# Nanobody substitutions at the surface of SixA

The target is the phosphohistidine phosphatase SixA from Rhodobacterales.

Target sequence: MTLRLILMRHAKSGWDDPSLSDHERPLNKRGRQSATALGVWLRREGYFPDLVLCSDAVRTRETLDRLNLETEARVLSALYLAPPGILLQHLHQSEQMPTVLMIAHNPGIAAFAAAMIAAPGDTDFRRYPTGATSVIDLPIADWERAKTGNGSLADFIIPRQLI

Starting nanobody, numbered sequentially along the chain like the target: QVQLVESGGGLVQAGGSLRLSCAASGFTLKTNPMRWYRQAPGKEREWVAAIYSRGDQTYYADSVKGRFTISRDNAKNTVYLQMNSLKPEDTAVYYCNVNVQISPGKWEVYWGQGTQVTVSA

Here is the predicted structure of the unmutated complex.
Amino acid sequence: MTLRLILMRHAKSGWDDPSLSDHERPLNKRGRQSATALGVWLRREGYFPDLVLCSDAVRTRETLDRLNLETEARVLSALYLAPPGILLQHLHQSEQMPTVLMIAHNPGIAAFAAAMIAAPGDTDFRRYPTGATSVIDLPIADWERAKTGNGSLADFIIPRQLI
Amino acid sequence: QVQLVESGGGLVQAGGSLRLSCAASGFTLKTNPMRWYRQAPGKEREWVAAIYSRGDQTYYADSVKGRFTISRDNAKNTVYLQMNSLKPEDTAVYYCNVNVQISPGKWEVYWGQGTQVTVSA
């Protein structure tokens, strides 16, 4: 039994409008292009989320919109700038959804991705730049059993490799 | 109510062809992505092919690319998987699935019962 976790850092955002709060910062042009390309990559590789857990920041929601997924998404304020423990907590509530995508922020999502795999990632995996996306297979039958250290990194991508 | 019924499985020799069908009812195929999966004995279910609702975009797993073709007939509310150049490794139960939007923001995933494909050496 294997469940699949996809961990995505939002695509590139900017500070073009100084009147916006951090929570309100939108994707920039490269970020929009990157998010679209990530959506195509997910479909091309057969990585189809059954559930999305998405931070409620503008940049994570815009990333999600640009992925063009036809699946359930939950927008959760608790995931905004959340640390790995909070990310894991919400992952445990994913019911019987075989593939879950989380869209959130550094440093929490990078730390979470590193914590979930058994083998160390490479330099790009450790940096986890905007749009970085990990596909992690967990040898578990339900999400309540998800814990650190028992996942295998099945795939990893950054937007620079797609656009 | 949503139902998916696969058919077209059977026994075939290596190098042969089969065409699987997935007849859908209770929703409109045109607006929903459909996928094929397969599961061999003692192995985990794996993705095979997908057809998306918008633009009829199709995607394939590397193990079947160039040999399998997914298509759909919206008038018959049916998705097909044309399987050519079959190998013993393609032996599995083949399932179709769909992700249906049941209300704004709410989606459900439905599976068919599966159809057996057996490829003999």

All structures and changes in binding described here are computed predictions, and none has been checked by measurement.

## Step 1: V100A

Problem: The starting nanobody is the first template, the design against which a variant is judged. Its Val100, in CDR3, has no steady contact with the target. What does V100A do?

Solution: Predicted affinity rises, and the variant becomes the template. Ala100 makes no steady contact either, so the contacts do not explain the gain. A smaller side chain may let the loop settle more favorably.

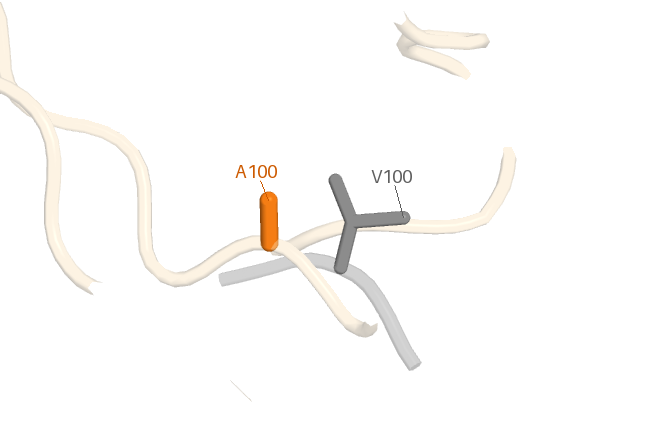
V100A is shown with the old side chain in gray and the new one in orange; target residues, blue in these close-ups, are too distant to appear here. Only one of the repeated predictions is pictured each time, with dashes for its possible hydrogen bonds; the text goes by what most predictions agree on, which may be fewer bonds.

## Step 2: A50S/Y52D

Problem: In the binder's CDR2, Ala50 rests against target Phe48, while Tyr52 touches target Arg43, Phe48 and Glu70. How does A50S/Y52D fare?

Solution: The variant is a far poorer predicted binder, and the template stays. No reliable binding pose emerges. Both substitutions add polarity beside the target's Phe48 ring, and the aspartate may also repel Glu70, but their effects cannot be separated.

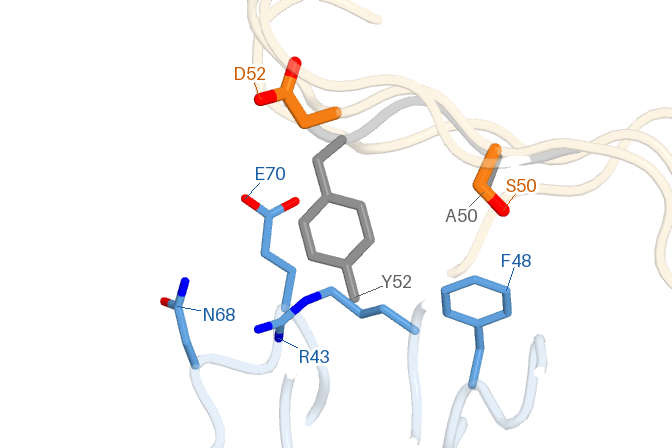
A50S/Y52D is laid onto the template's pose, with target Arg43, Phe48, Asn68 and Glu70.

## Step 3: Y52H

Problem: Y52H exchanges one aromatic ring for another where the binder's Tyr52 meets target Arg43, Phe48 and Glu70. What follows?

Solution: Predicted affinity falls sharply, so tyrosine is retained. The variant cannot be placed on the target with confidence. Histidine is smaller and more polar, and probably cannot cover the same surface.

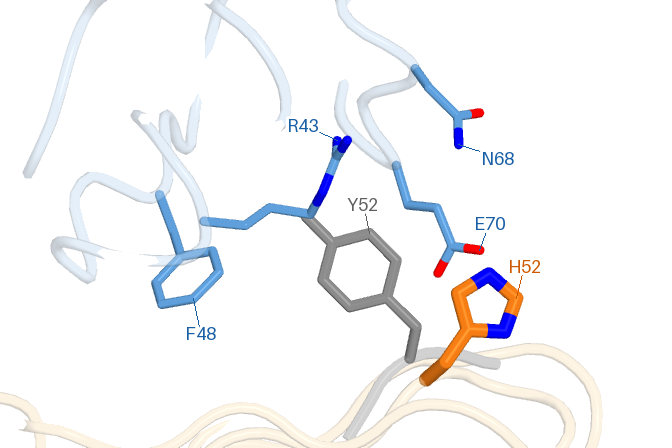
Y52H is overlaid on the template's pose beside target Arg43, Phe48, Asn68 and Glu70.

## Step 4: V109H

Problem: Val109, in the binder's CDR3, lies against target Asp50. What is the effect of V109H?

Solution: Predicted affinity is lower, and the template is unchanged. The modelled pose is uncertain. Although histidine can in principle hydrogen-bond to an aspartate, its ring may fit this spot less well than the compact, branched valine.

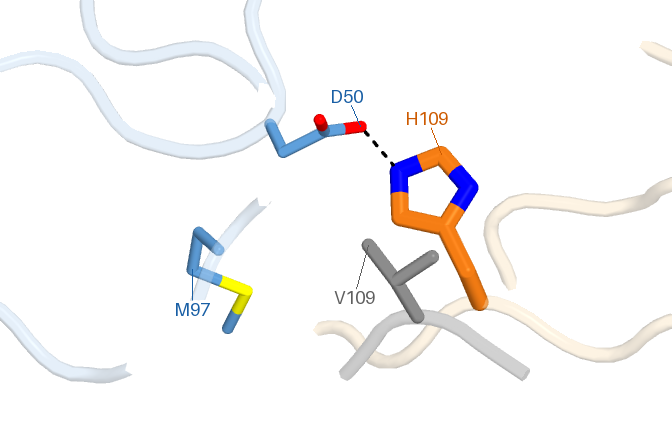
V109H is shown with target Asp50 and Met97.

## Step 5: P33D/R35V

Problem: In CDR1, the binder's Pro33 touches target Glu70, and its Arg35 lies against target Phe48 while forming a salt bridge with target Asp50. What happens with P33D/R35V?

Solution: The pair is predicted to destabilize the complex severely and is dropped. No dependable pose is found. Removing a positive charge near the target's Asp50 and adding a negative one near its Glu70 could both hurt, though neither is tested alone.

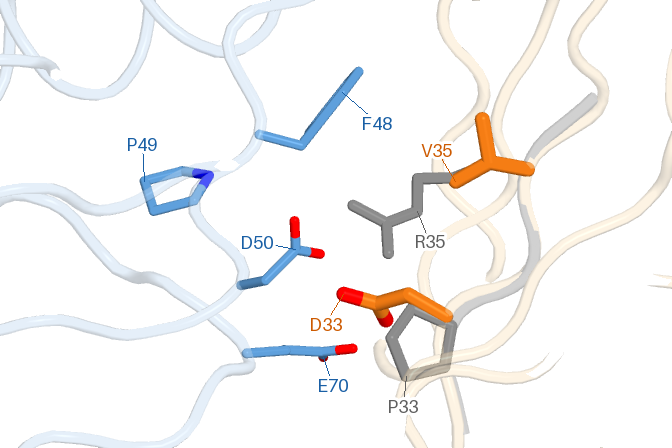
P33D/R35V is placed on the template's pose, with target Phe48, Pro49, Asp50 and Glu70.

## Step 6: V109P

Problem: V109P puts proline in place of the CDR3 valine that contacts target Asp50. How does the variant compare with the template?

Solution: It is a much poorer predicted binder, so Val109 stays. Its position on the target is unresolved. Proline restricts the backbone and lacks an amide hydrogen, which may distort CDR3. Together with V109H, this suggests that valine suits both the available space and the local backbone shape.

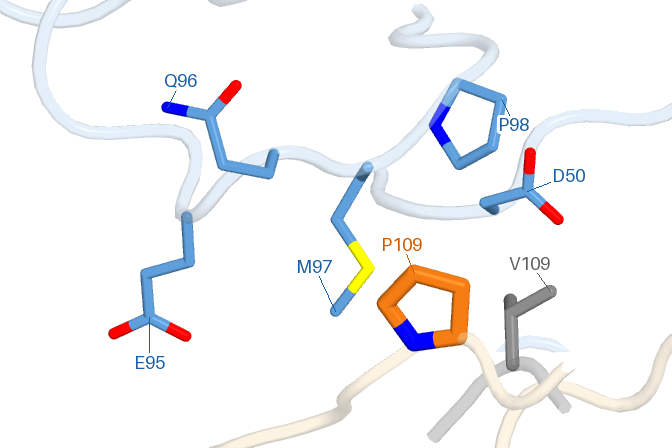
V109P appears with target Asp50, Glu95, Gln96, Met97 and Pro98.

## Step 7: L29I/R54K

Problem: The binder's Leu29, in CDR1, has no lasting target contact, and its Arg54, in CDR2, only grazes target Glu70. What comes of L29I/R54K?

Solution: Predicted affinity is much higher, and both substitutions enter the template. Neither new side chain holds a steady contact, but the interface shifts elsewhere. Binder Tyr52 gains a hydrogen bond to the backbone of target Asn68 and loses its contact with Phe48, while binder Asn99 gains one to the backbone of target Asp50. The benefit is probably indirect, through loop positioning, and cannot be assigned to either substitution.

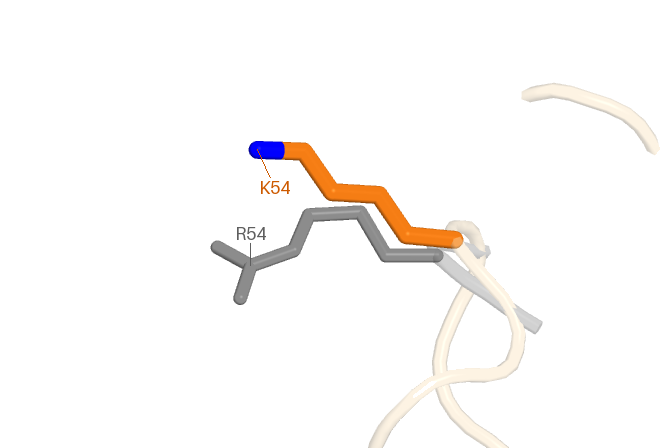
R54K is shown with no target residue near enough to draw.

## Step 8: Y59L

Problem: Tyr59, in the binder's CDR2, leans on target Arg43 and also hydrogen-bonds to it. What does Y59L change?

Solution: Predicted affinity falls steeply, and the template keeps Tyr59. The variant has no trustworthy pose. Leucine offers neither a hydroxyl nor a flat aromatic face, and either may be important for holding the target's arginine.

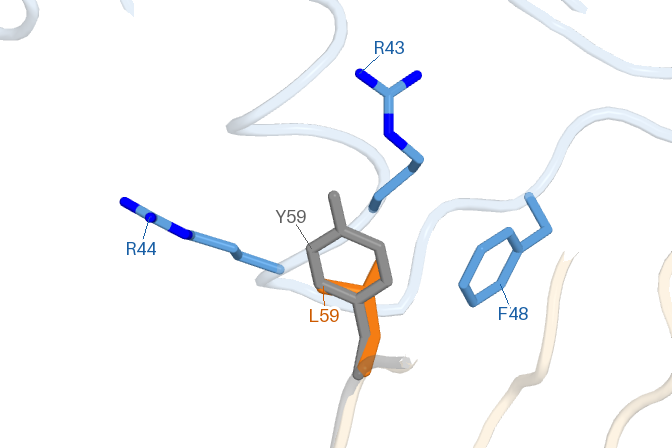
Y59L is laid onto the template's pose near target Arg43, Arg44 and Phe48.

## Step 9: R35Y

Problem: The binder's Arg35 contacts target Phe48 and pairs with target Asp50. How does R35Y, which brings an aromatic ring to this CDR1 site, perform?

Solution: It is predicted to destabilize the complex greatly and is not carried forward. No clear binding arrangement emerges. Tyrosine could in principle pack against a phenylalanine, but it cannot form the salt bridge, which is a likely reason for the loss.

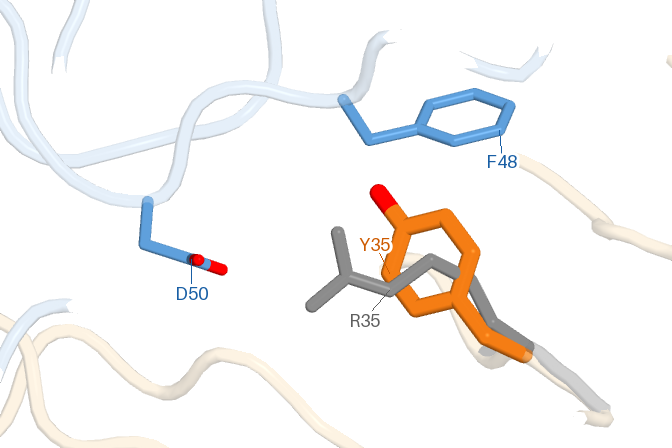
R35Y is superimposed on the template's pose, with target Phe48 and Asp50.

## Step 10: A50R

Problem: The methyl group of the binder's Ala50 sits against target Phe48. What is the result of A50R?

Solution: Predicted affinity is far lower, so alanine remains. The complex cannot be modelled with confidence. A long, charged side chain probably crowds this site, and it may also be repelled by the target's nearby Arg43 and Arg44.

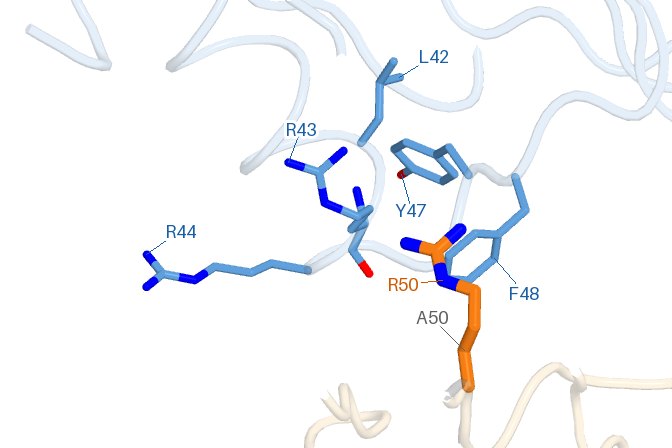
A50R is set on the template's pose among target Leu42, Arg43, Arg44, Tyr47 and Phe48.

## Step 11: Y52W/N99D

Problem: Binder Tyr52 now touches target Arg43 and Glu70 and hydrogen-bonds to the backbone of target Asn68. In CDR3, Asn99 rests on target Asp50 and bonds to its backbone. What does Y52W/N99D do?

Solution: This is a far poorer predicted binder, and the template stands. No convincing pose is obtained. Tryptophan may be too bulky for the tyrosine's site, and the new aspartate may repel target Asp50. Either or both could be responsible.

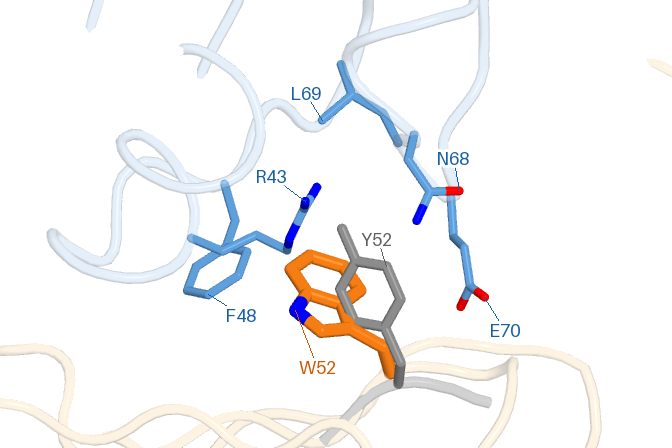
Y52W is laid onto the template's pose, with target Arg43, Phe48, Asn68, Leu69 and Glu70.

## Step 12: A50N

Problem: A50N places an amide where the binder's Ala50 meets target Phe48. Which way does the prediction move?

Solution: Predicted affinity falls, though less than with arginine, and Ala50 is kept. Asn50 of the binder still contacts target Phe48. A larger, polar group is probably a less suitable partner for that ring than a methyl, so keeping a contact need not mean keeping its value.

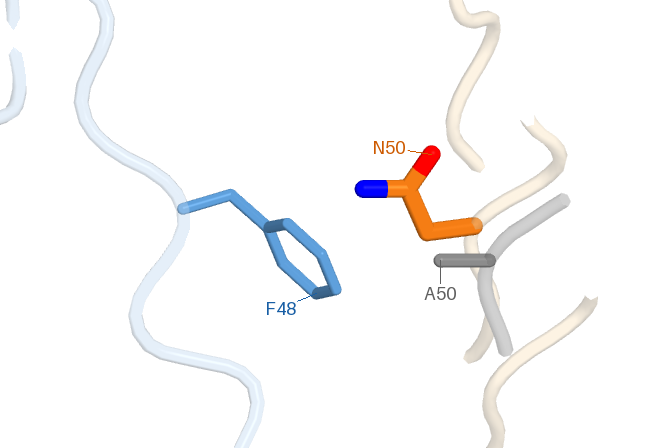
A50N is shown beside target Phe48.

## Step 13: R35A/S53T

Problem: Binder Arg35 engages target Phe48 and Asp50, while Ser53 in CDR2 hydrogen-bonds to target Glu70 through both backbone and side chain. How does R35A/S53T fare?

Solution: Predicted affinity is much lower, and neither substitution is adopted. The binding pose is undetermined. Loss of the salt bridge would fit the other results at position 35, but threonine's extra methyl could also disturb the bonds to the target's Glu70.

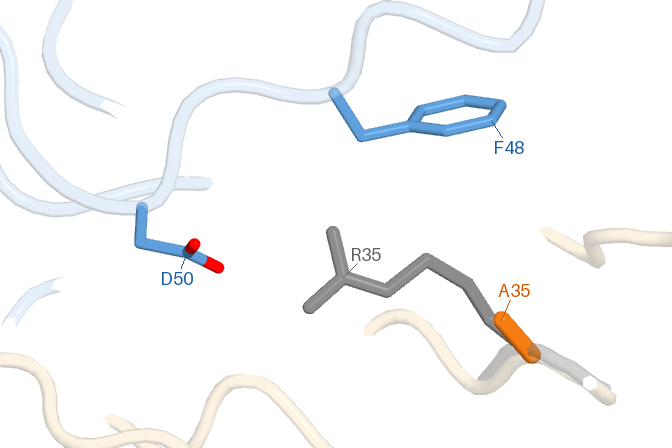
R35A is overlaid on the template's pose next to target Phe48 and Asp50.

## Step 14: R35K/N99R

Problem: The binder's Arg35 and Asn99 both contact target Asp50, and Arg35 also touches target Phe48. R35K/N99R leaves a positive side chain at each position. What is the outcome?

Solution: The pair is predicted to destabilize the complex strongly, leaving the template as it is. No reliable pose results. Charge alone seems insufficient: lysine lacks arginine's flat, branched end, and arginine may be too long to replace the asparagine. The two effects are not separated.

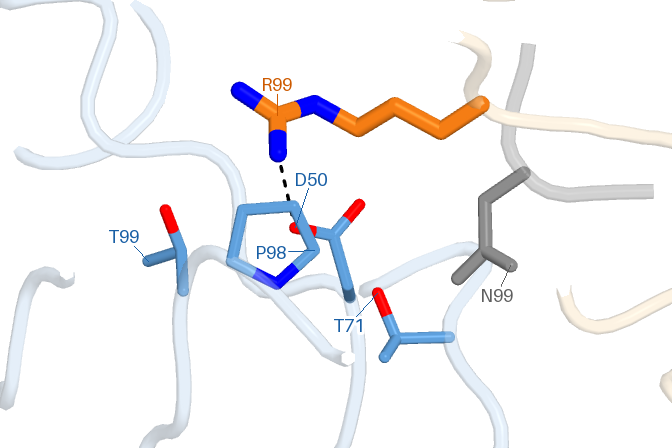
N99R is shown with target Asp50, Thr71, Pro98 and Thr99.

## Step 15: G55D

Problem: Gly55, in the binder's CDR2, makes no persistent contact with the target. What follows from G55D?

Solution: The variant is a better predicted binder and becomes the template. Asp55 has no steady contact either. Nearby, binder Tyr52 regains target Phe48 and loses its bond to the Asn68 backbone, and binder Ser53 loses its backbone bond to target Glu70. The loop may settle differently, but these exchanges do not clearly explain the gain.

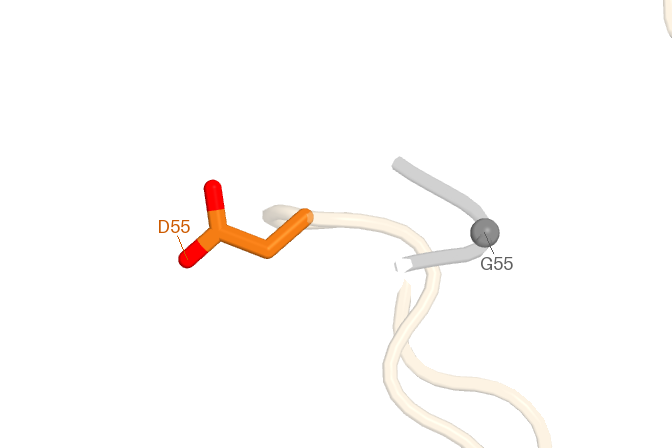
G55D is shown with the previous binder laid onto the new pose and no target residue close enough to draw.

## Step 16: P33L

Problem: Pro33, in the binder's CDR1, rests against target Glu70. What does P33L do?

Solution: Predicted affinity rises, and Leu33 joins the template. Its side chain reaches target Phe48, and its backbone hydrogen-bonds to target Glu70. Leucine plausibly helps in two ways, adding nonpolar surface against the ring and supplying the backbone amide hydrogen that proline lacks.

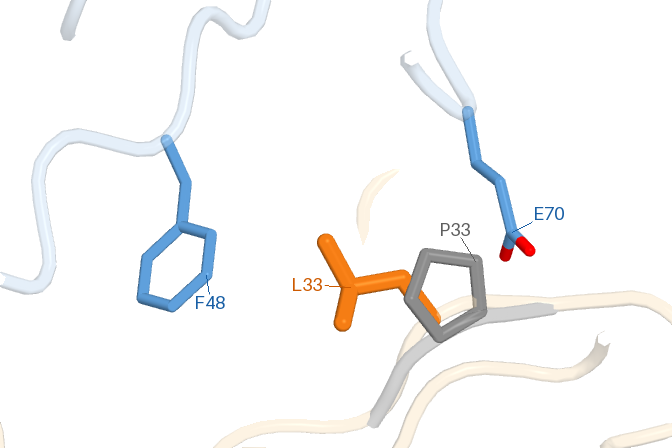
P33L appears with target Phe48 and Glu70.

## Step 17: G105D

Problem: Gly105, in the binder's CDR3, only brushes target Glu72. How does G105D compare?

Solution: Predicted affinity is essentially unchanged, and the template keeps glycine. Asp105 has the same marginal contact with the target's Glu72, so the added charge is probably too exposed to solvent to matter.

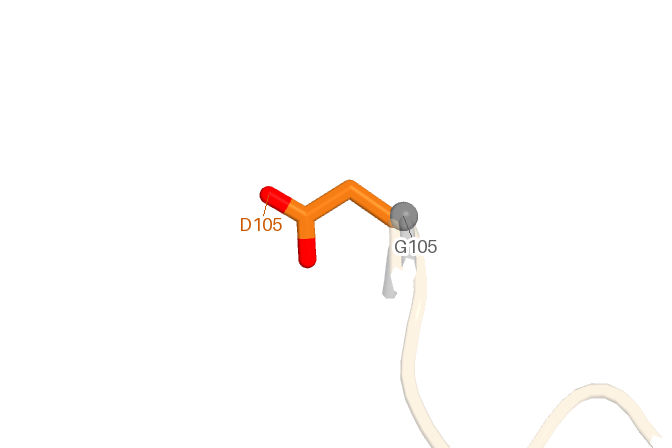
G105D is shown with no target residue within drawing distance.

## The resulting design

The best design carries L29I/P33L/R54K/G55D/V100A. It is a far better predicted binder than the starting nanobody, and its interface is modelled with confidence.

Final sequence: QVQLVESGGGLVQAGGSLRLSCAASGFTIKTNLMRWYRQAPGKEREWVAAIYSKDDQTYYADSVKGRFTISRDNAKNTVYLQMNSLKPEDTAVYYCNVNAQISPGKWEVYWGQGTQVTVSA

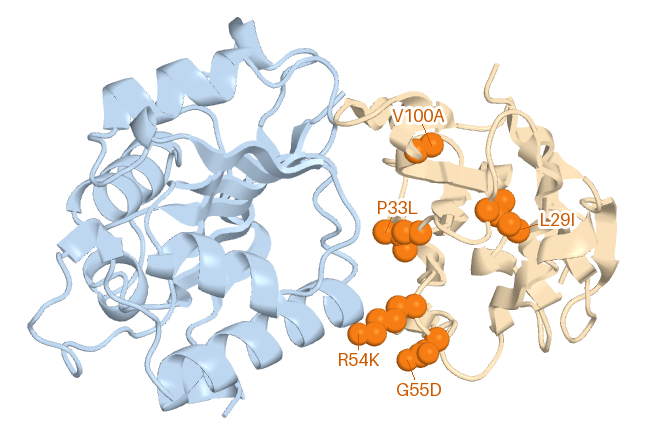
The whole final complex is shown with the target in pale blue, the binder in pale orange and the side chains that differ from the start as orange spheres.

## What this target wants from a binder

The predictions favor close, largely nonpolar packing around target Phe48, supplied by the binder's Leu33, Arg35, Ala50, Tyr52 and framework Trp47. Alanine does best among the residues tried at binder position 50, while position 33 benefits from leucine. Tyrosines at binder positions 52 and 59 are preferred against the target's helical Arg43.

The target's acidic residues appear to need partners of the proper shape. Its Asp50 takes a salt bridge from binder Arg35, a hydrogen bond to its backbone from Asn99, and packing from Val109. Its Glu70 bonds to binder Ser53 and the backbones of Leu33 and Lys54, while binder Trp107 lies along target Glu70 to Glu72.

The predictions disfavor replacing the binder's Arg35, Tyr52 or Tyr59, putting larger polar residues at position 50, and putting histidine or proline at 109. Apart from P33L, the gains come from loop positions with little or no target contact, so the favored approach is to preserve the central contacts and vary the residues around them.